Client: The surface this nanobody covers on its target, a MoaD/ThiS family protein from Bacteroidota, takes in hydrophobic strand residues, charged loops and the C-terminal tail.

The target sequence is: MKVQVFAVLKDHFDKEFEVHANISNAQELKNFLIQSRPETKNILNNCRFAVDDEFVEMNFKLKIDDTIAIIPPSSGG

The starting nanobody is: DVQLVESGGGSVQAGGSLRLSCAASGRGFIIKIRAWFRQAPGKEREFVVAITPKGGSTSYADSVKGRFTISVDNAKDTVYLQMNSLKPEDTAVYYCAALVPLLDEGLSDDYWGLGTQVTVSS

Predicted structure:
């Protein structure tokens, strides 16, 4: 699956990257990212996730070909 | 590249309304998400609302739910923010943002306007 991050998240991740791990839903993706960059835990816990033109809840099932956009609560400037 | 121009800011009394606009232009772009952020003096720029252009799926910050409404006019590549029941704590510079893929590789980037001032007096 492909992940796109914005604003302050670009300080911690590439703007766009692929995740090849076994991830079933948005919560599991968030947990994977926090494990990769533990300093982002508070930011990621307050992010909004979007898939296929919809903002999604943490139980949203993810597919291998999905593209997920992650929007933080602040831009950090 | 994407260019964003905000308009509609101004001063109003508490309880008043304002409507902000954000027009997007640029060659060969696709916008995945349009958003508004705001920055009060001495604070970080904070999320207000975002919309997915085609489906009209929206996400609002709790502090503005029920008072603010985002909408999009795809024919004009313009998003609007209707702000009702304004409070002094809504005083900020409001920035329009767009999240777009890069043309060649589908890589994304975020683009920002210069901002428009909203001042709400008691």
């Amino acid at each position: 699956m492909k992940v796109q991050v914005f604003a302050v998240l670009k300080d911690h991740f590439d703007k766009e990257f692929e995740v090849h791990a076994n991830i079933s839903n948005a919560q599991e993706l968030k947990n994977f990212l926090i494990q990769s960059r533990p300093e982002t835990k508070n930011i990621l816990n307050n992010c909004r996730f979007a898939v296929d033109d919809e903002f999604v809840e943490m139980n949203f099932k993810l597919k291998i070909d999905d593209t997920i956009a992650i929007i933080p609560p602040s831009s950090g400037g | 590249d994407v260019q964003l121009v905000e308009s509609g800011g101004g001063s109003v009394q508490a309880g008043g309304s304002l409507r902000l606009s954000c027009a997007a232009s640029g060659r060969g772009f696709i916008i995945k998400i349009r958003a508004w952020f705001r920055q009060a003096p001495g604070k970080e720029r904070e999320f207000v609302v975002a919309i997915t252009p085609k489906g009209g799926s929206t996400s609002y910050a709790d502090s503005v739910k029920g008072r603010f409404t985002i909408s999009v006019d795809n024919a004009k590549d313009t998003v609007y923010l209707q702000m009702n029941s304004l409070k002094p704590e809504d005083t900020a510079v409001y920035y329009c943002a767009a999240l777009v893929p890069l043309l060649d590789e589908g890589l994304s980037d975020d683009y920002w306007g210069l901002g428009t001032q909203v001042t709400v007096s008691s």

How do they meet?

Consultant: With each chain numbered sequentially, not by an antibody scheme, CDR2 lies along target Asp53 to Phe55, and CDR1 touches target Ile71. CDR3 reaches target Phe6, Lys10 and Lys15, while the framework holds the tail. All structures and binding effects here are computed predictions, not measurements.

Client: Is Thr52Ile/Ser57Arg/Leu99Asp/Gly106Tyr an upgrade over the starting binder?

Consultant: No, it's predicted to be a large downgrade, with no reliable pose. Binder Thr52 and Ser57 originally hydrogen-bond to the backbone of target Asp53 and Phe55, and Leu99 rests against target Phe6 and Ile71. Removing hydroxyls and putting a charge on a hydrophobic patch could both hurt.

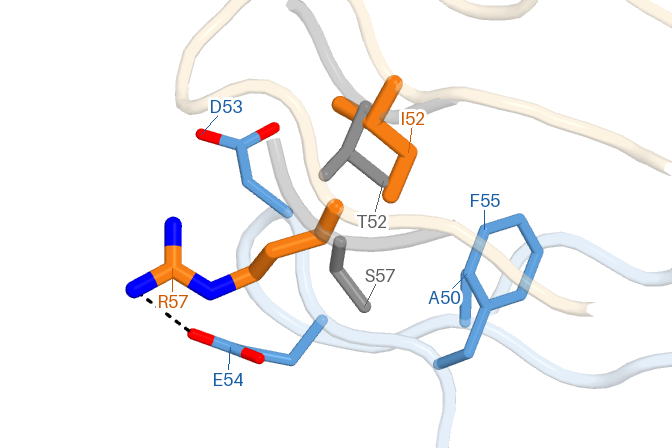
Thr52Ile and Ser57Arg near target Asp53, Glu54 and Phe55, with old side chains gray, new ones orange and target residues blue. Dashes in these pictures mark polar contacts in a single prediction; the text counts only contacts that most of the models share.

Client: Gain, loss or no change from Ile33Pro/Gly55Ala/Thr58Val/Ser59Ile?

Consultant: A large predicted loss. The candidate can't be placed confidently, so its contacts are unknown. Isoleucine cannot keep binder Ser59's hydrogen bond to target Arg48, and proline may distort CDR1 where Ile33 meets target Ile71.

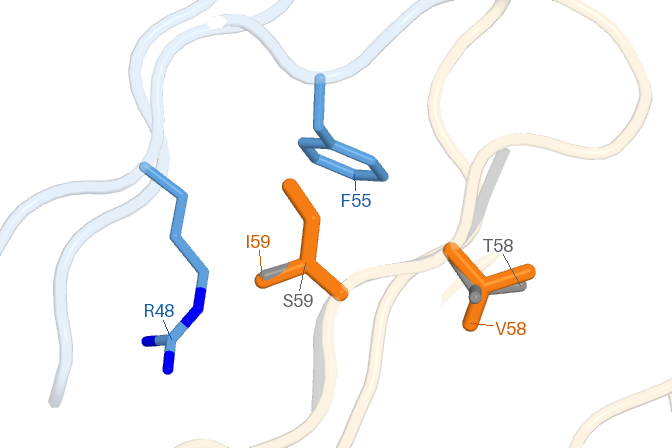
Ser59Ile and Thr58Val laid onto the earlier pose, beside target Arg48 and Phe55.

Client: What's Ile51Leu/Asp110Gly likely to do to binding?

Consultant: Likely diminish it sharply, leaving the pose uncertain. Binder Ile51 only grazes target Phe55, but Asp110 in CDR3 forms a salt bridge with target Lys10 and a hydrogen bond to target Ala7's backbone. Losing that carboxylate is the more obvious suspect.

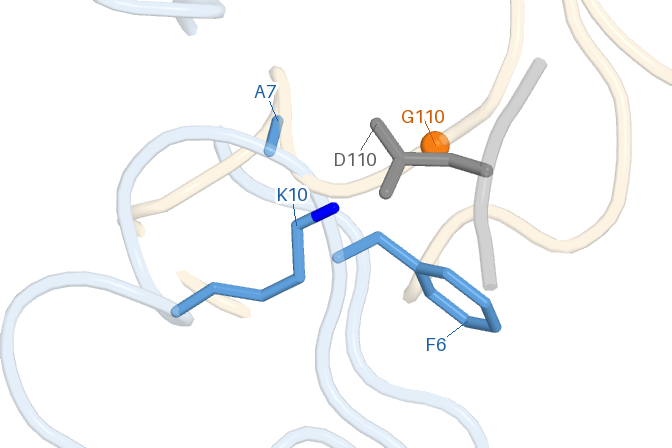
Asp110Gly laid onto the earlier pose, near target Phe6, Ala7 and Lys10.

Client: Is Arg34Met/Gly55Ser an upgrade?

Consultant: Yes, it's a predicted upgrade, and becomes the running best. Binder Gly55 hardly reaches target Asp53, whereas serine sits against it and hydrogen-bonds to its backbone and to target Glu54. A small hydroxyl seems suited to this acidic loop. Binder Ser57 also gains a bond to Glu54, and Phe37 and Ala97 meet target Phe6. Binder position 34 has no steady contact either way, but could contribute indirectly.

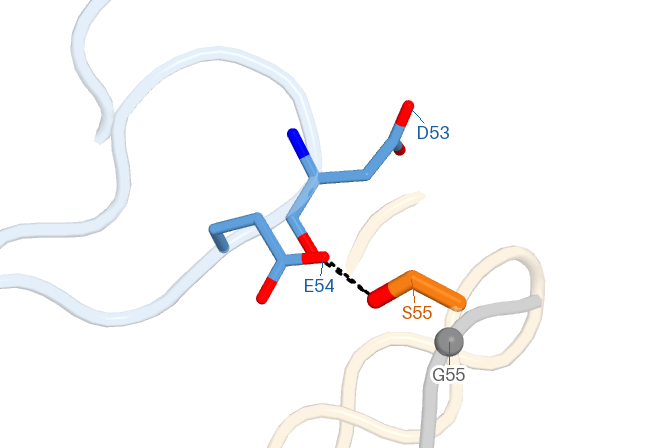
Gly55Ser beside target Asp53 and Glu54.

Client: On that background, gain, loss or no change from Ile33Leu/Thr58Tyr/Ser59Ala/Asp109Ala?

Consultant: A heavy computed loss, without a dependable pose. The alanines remove binder Ser59's hydroxyl, which bonds to target Arg48, and Asp109's charge, which pairs with target Lys10 and Lys15. Those losses may matter more than the conservative replacement beside target Ile71.

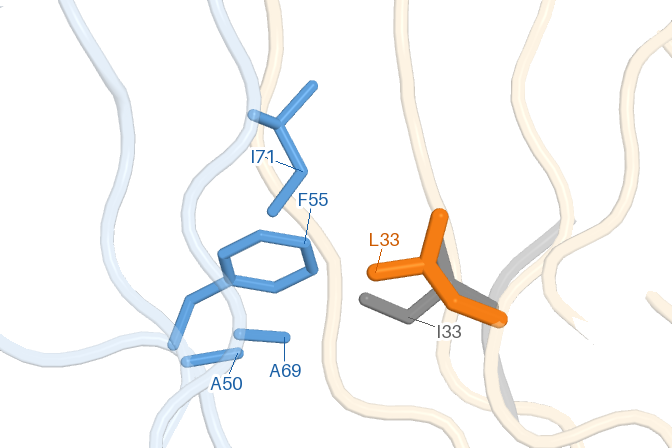
Ile33Leu among target Ala50, Phe55, Ala69 and Ile71.

Client: What's Leu99Ile/Asp109Tyr likely to do?

Consultant: Likely weaken binding greatly. No trustworthy complex emerges. Binder Asp109's salt bridges are again forfeited, and isoleucine branches closer to the backbone than Leu99, which may alter how CDR3 fits against target Phe6.

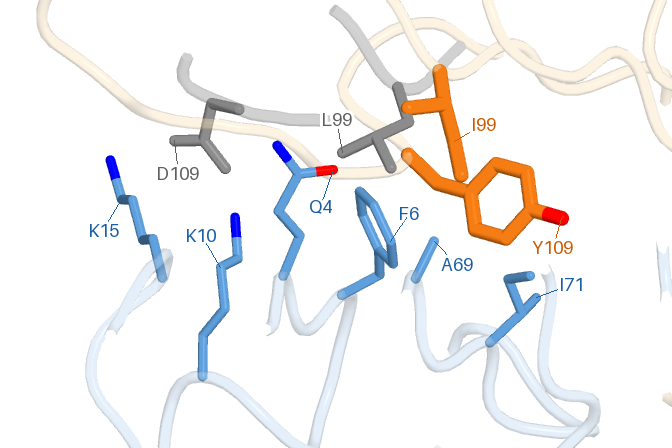
Leu99Ile and Asp109Tyr near target Phe6, Lys10 and Lys15.

Client: Is Ile33Asn/Leu102Ile an upgrade over the running best?

Consultant: No, it's modelled as a steep downgrade, with unresolved placement. Binder Leu102 only brushes target Lys15, while Ile33 lies against target Ile71. A polar amide is plausibly a poor partner for that hydrocarbon side chain.

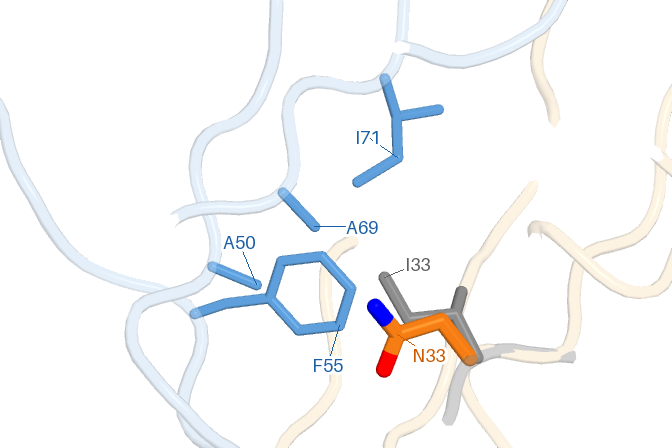
Ile33Asn laid onto the earlier pose, near target Phe55, Ala69 and Ile71.

Client: Gain, loss or no change from Ala50Leu/Lys54Arg?

Consultant: A large loss is predicted, and the new contacts are uncertain. Binder Ala50 fits against target Phe55, where leucine may be too bulky. Arginine preserves binder Lys54's charge beside target Asp53, though its shape differs.

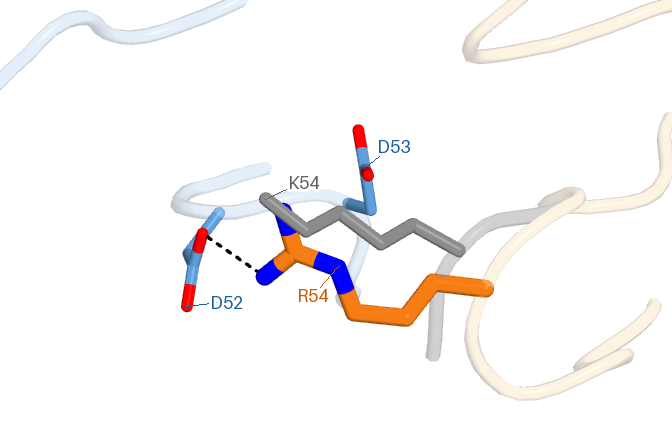
Lys54Arg beside target Asp52 and Asp53.

Client: What's Ala50Ser/Leu107Tyr likely to do?

Consultant: Likely diminish binding severely. Serine puts a polar group where the binder's methyl meets target Phe55, and tyrosine enlarges a CDR3 residue that just skims target Lys15. Either could interfere, but there is no credible pose to consult.

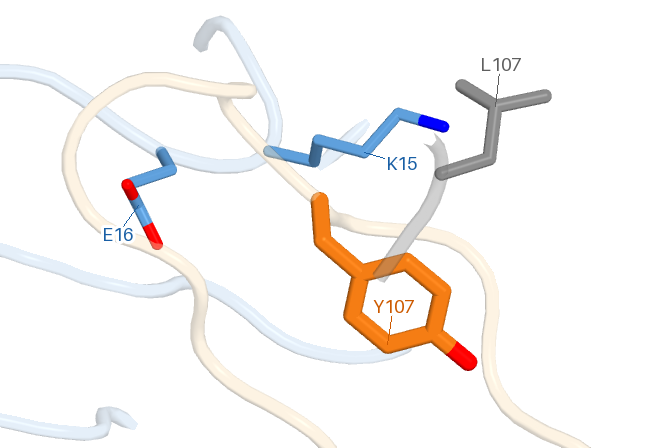
Leu107Tyr laid onto the earlier pose, beside target Lys15 and Glu16.

Client: Is Thr52Glu/Lys54Arg an upgrade?

Consultant: No, it's a major predicted downgrade, with no settled pose. Binder Thr52 bonds to target Asp53's backbone and touches target Phe55, and glutamate there may be repelled by the acidic loop. Lys54Arg is again paired with another replacement, so its own effect is unknown.

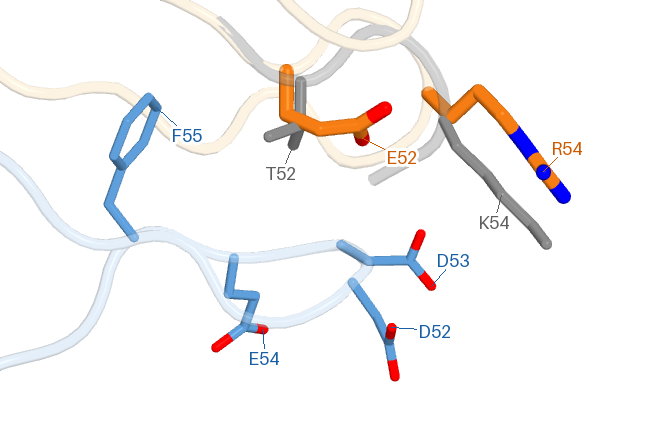
Thr52Glu and Lys54Arg along target Asp52 to Phe55.

Client: Gain, loss or no change from Ser57Arg/Ser59Lys?

Consultant: A large modelled loss, with doubtful placement. Binder Ser57 hydrogen-bonds to target Glu54 and Phe55's backbone, and Ser59 to target Arg48. Long side chains probably cannot reproduce those close bonds, and lysine brings a like charge toward Arg48.

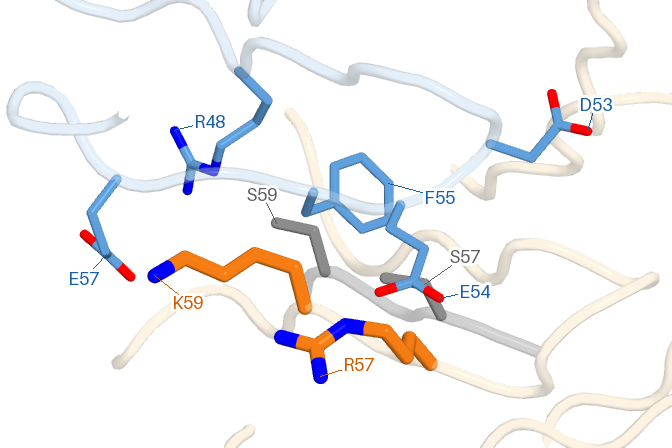
Ser59Lys and Ser57Arg near target Arg48, Glu54 and Phe55.

Client: What's Thr52Gln/Ser55Tyr/Ala98Ile/Leu107Trp likely to do?

Consultant: Likely reduce binding substantially, with no convincing pose. Every replacement adds bulk: binder Thr52 and Ser55 bond closely to the target's Asp53 loop, while Ala98 and Leu107 lightly touch target Phe6 and Lys15, respectively. Crowding is a reasonable guess.

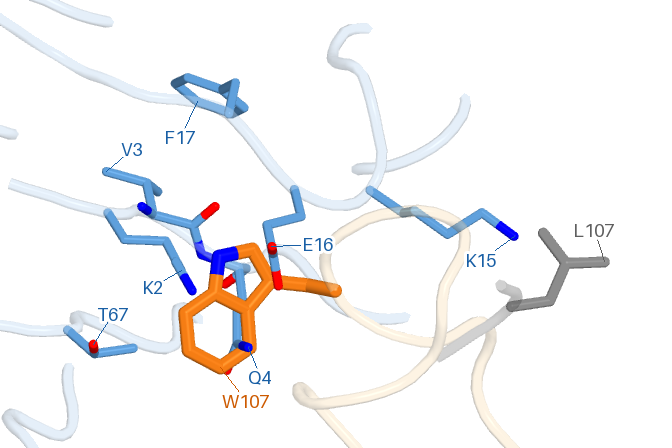
Leu107Trp laid onto the earlier pose, near target Gln4, Lys15 and Glu16.

Client: Is Lys32Arg/Pro101Leu an upgrade?

Consultant: Yes, it's a computed upgrade, and both replacements join the running best. In CDR1, Lys32 scarcely contacts target Asp53. Arginine lies against target Gln4 and hydrogen-bonds to it and to target Asp52's backbone, presumably because its guanidinium donates bonds in several directions. Binder Asp109 also gains packing against target Lys15. Neither residue at binder position 101 makes steady contact, though removing proline could reshape CDR3.

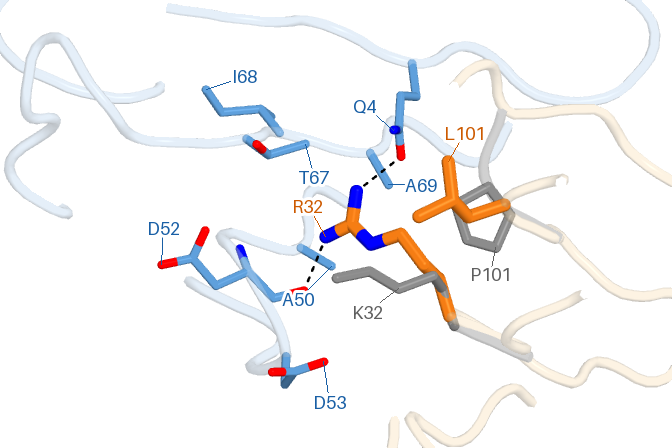
Lys32Arg and Pro101Leu, with target Gln4, Asp52 and Asp53.

Client: Gain, loss or no change from Ile51Phe/Thr52Phe?

Consultant: A large predicted loss. Binder Phe52 touches target Ala50, Asp53 and Phe55 but lacks threonine's bond to the Asp53 backbone, and Phe51 has no lasting contact. Binder Arg32 gains a salt bridge to Asp53 while giving up its bond to target Asp52 and its packing against target Gln4. The added contacts apparently don't make up for those displaced.

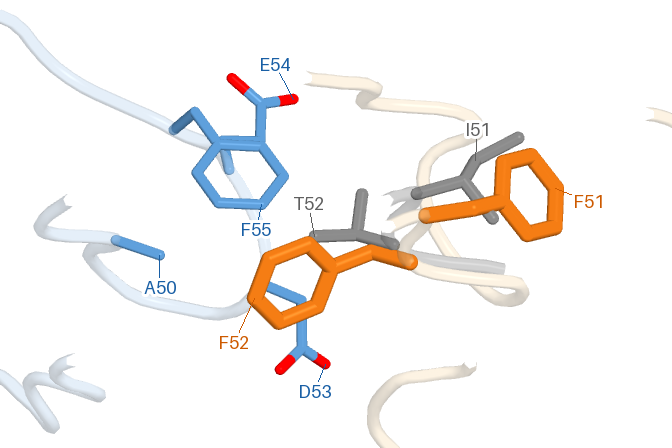
Thr52Phe and Ile51Phe near target Ala50, Asp53 and Phe55.

Client: What's Ser55Gly/Leu99Ile likely to do?

Consultant: Likely diminish binding greatly. Restoring glycine removes binder Ser55's bonds to target Asp53 and Glu54, and Ser57's bond to Glu54 goes too. Binder Ile99 still meets target Phe6, but Arg32 and Ser108 stop packing against target Gln4. This fits a useful role for Ser55 without isolating it.

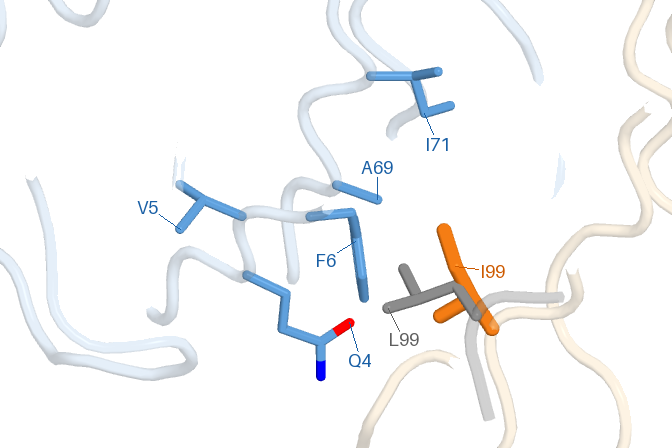
Leu99Ile near target Gln4, Phe6 and Ile71.

Client: Is Ile30Thr/Ile33Leu/Pro53Lys/Val100Ala an upgrade?

Consultant: Yes, it's predicted to be, and all four carry forward. Binder Leu33 keeps the contact with target Ile71, Lys53 now grazes target Asp53, and positions 30 and 100 still make no steady contact. The main change is at binder Arg32, which loses packing against target Gln4 but settles against target Asp52 and adds bonds to the backbones of target Ala50 and Thr67. The replacements may help by repositioning that arginine.

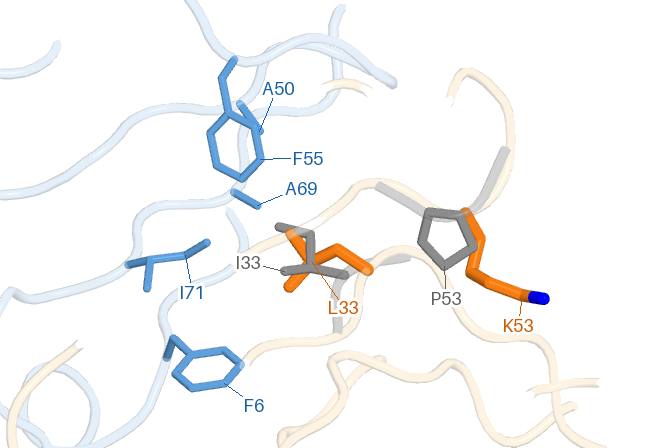
Ile33Leu and Pro53Lys, with target Ala50, Phe55 and Ile71.

Client: Gain, loss or no change from Leu33Ile/Ala100Val/Glu105Thr/Leu107Ile?

Consultant: A large computed loss. Binder Ile33 still touches target Ile71, and positions 100 and 105 remain without steady contacts, but Ile107 barely reaches target Lys15 and Glu16, where leucine sits snugly. Binder Arg32 also loses its newly gained contacts, suggesting that Leu33, Ala100 or both help position it.

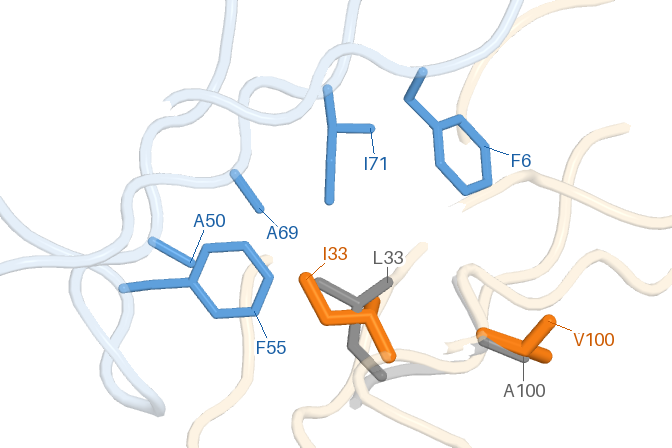
Leu33Ile and Ala100Val, with target Phe6, Ala69 and Ile71.

Client: What's Arg32Ile/Leu99Val likely to do?

Consultant: Likely weaken binding considerably. Isoleucine cannot make arginine's hydrogen bonds to target Gln4, Ala50, Asp52 and Thr67, and merely brushes target Asp53. The shorter Val99 keeps target Phe6 but loses Gln4, and binder Phe37 and Ala97 come away from Phe6. Both polar and hydrophobic losses probably contribute.

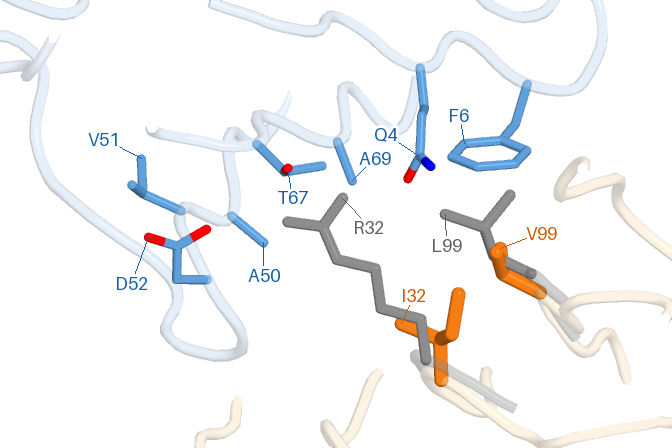
Arg32Ile and Leu99Val near target Gln4, Phe6, Asp52 and Thr67.

Client: Is Leu33Pro/Gly106Leu an upgrade?

Consultant: No, it's a severe predicted downgrade, with no reliable pose. Proline removes a backbone donor along with the leucine that meets target Ile71. Replacing binder Gly106, which lightly touches target Glu16, may also restrict CDR3.

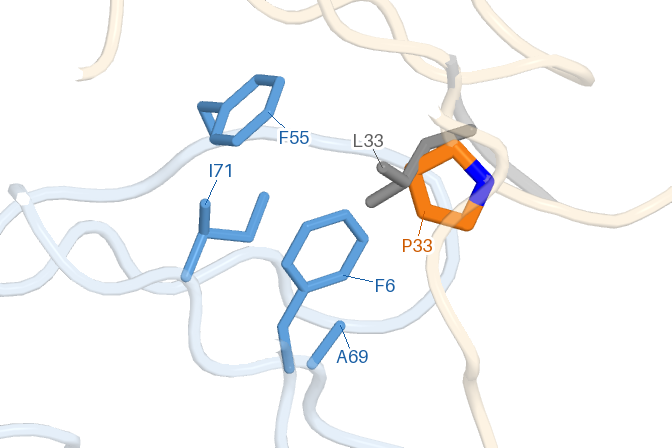
Leu33Pro laid onto the earlier pose, near target Phe6, Phe55 and Ile71.

Client: Which design is best overall?

Consultant: The one carrying Ile30Thr/Lys32Arg/Ile33Leu/Arg34Met/Pro53Lys/Gly55Ser/Val100Ala/Pro101Leu. It is predicted to be far better than the start, with a confidently modelled interface.

Its sequence is: DVQLVESGGGSVQAGGSLRLSCAASGRGFTIRLMAWFRQAPGKEREFVVAITKKSGSTSYADSVKGRFTISVDNAKDTVYLQMNSLKPEDTAVYYCAALALLLDEGLSDDYWGLGTQVTVSS

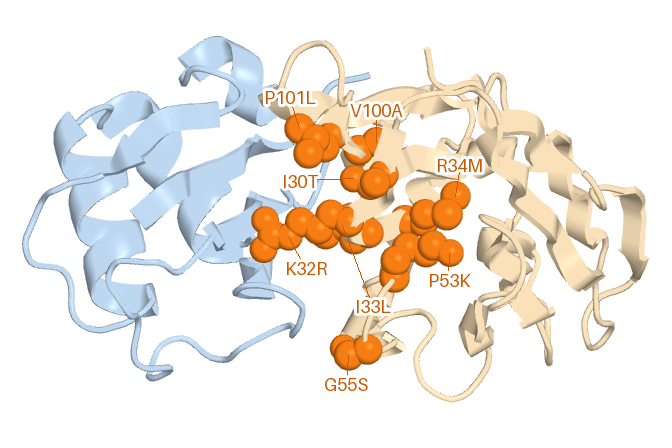
The final complex, with the target pale blue, the binder pale orange and side chains that differ from the start as orange spheres.

Client: What does this target want from a binder?

Consultant: Since replacements come in groups, each preference is an inference. The predictions favor arginine at binder position 32, bonding to target Gln4 and nearby backbone, with leucine at 33 against target Ile71. In CDR2 they favor small side chains: Ala50 against target Phe55, hydroxyls at 52, 55 and 57 along the acidic loop, and Ser59 toward target Arg48.

In CDR3 they favor Leu99 on target Phe6, Leu107 against target Lys15 and Glu16, and aspartates at 109 and 110 facing the target's lysines. Framework Phe37, Glu44, Arg45, Phe47 and Trp112 hold the target's tail, though no candidate varies them.

They disfavor candidates with proline or a polar residue at binder position 33, bulky or charged replacements for the CDR2 hydroxyls, or the loss of either of those CDR3 aspartates.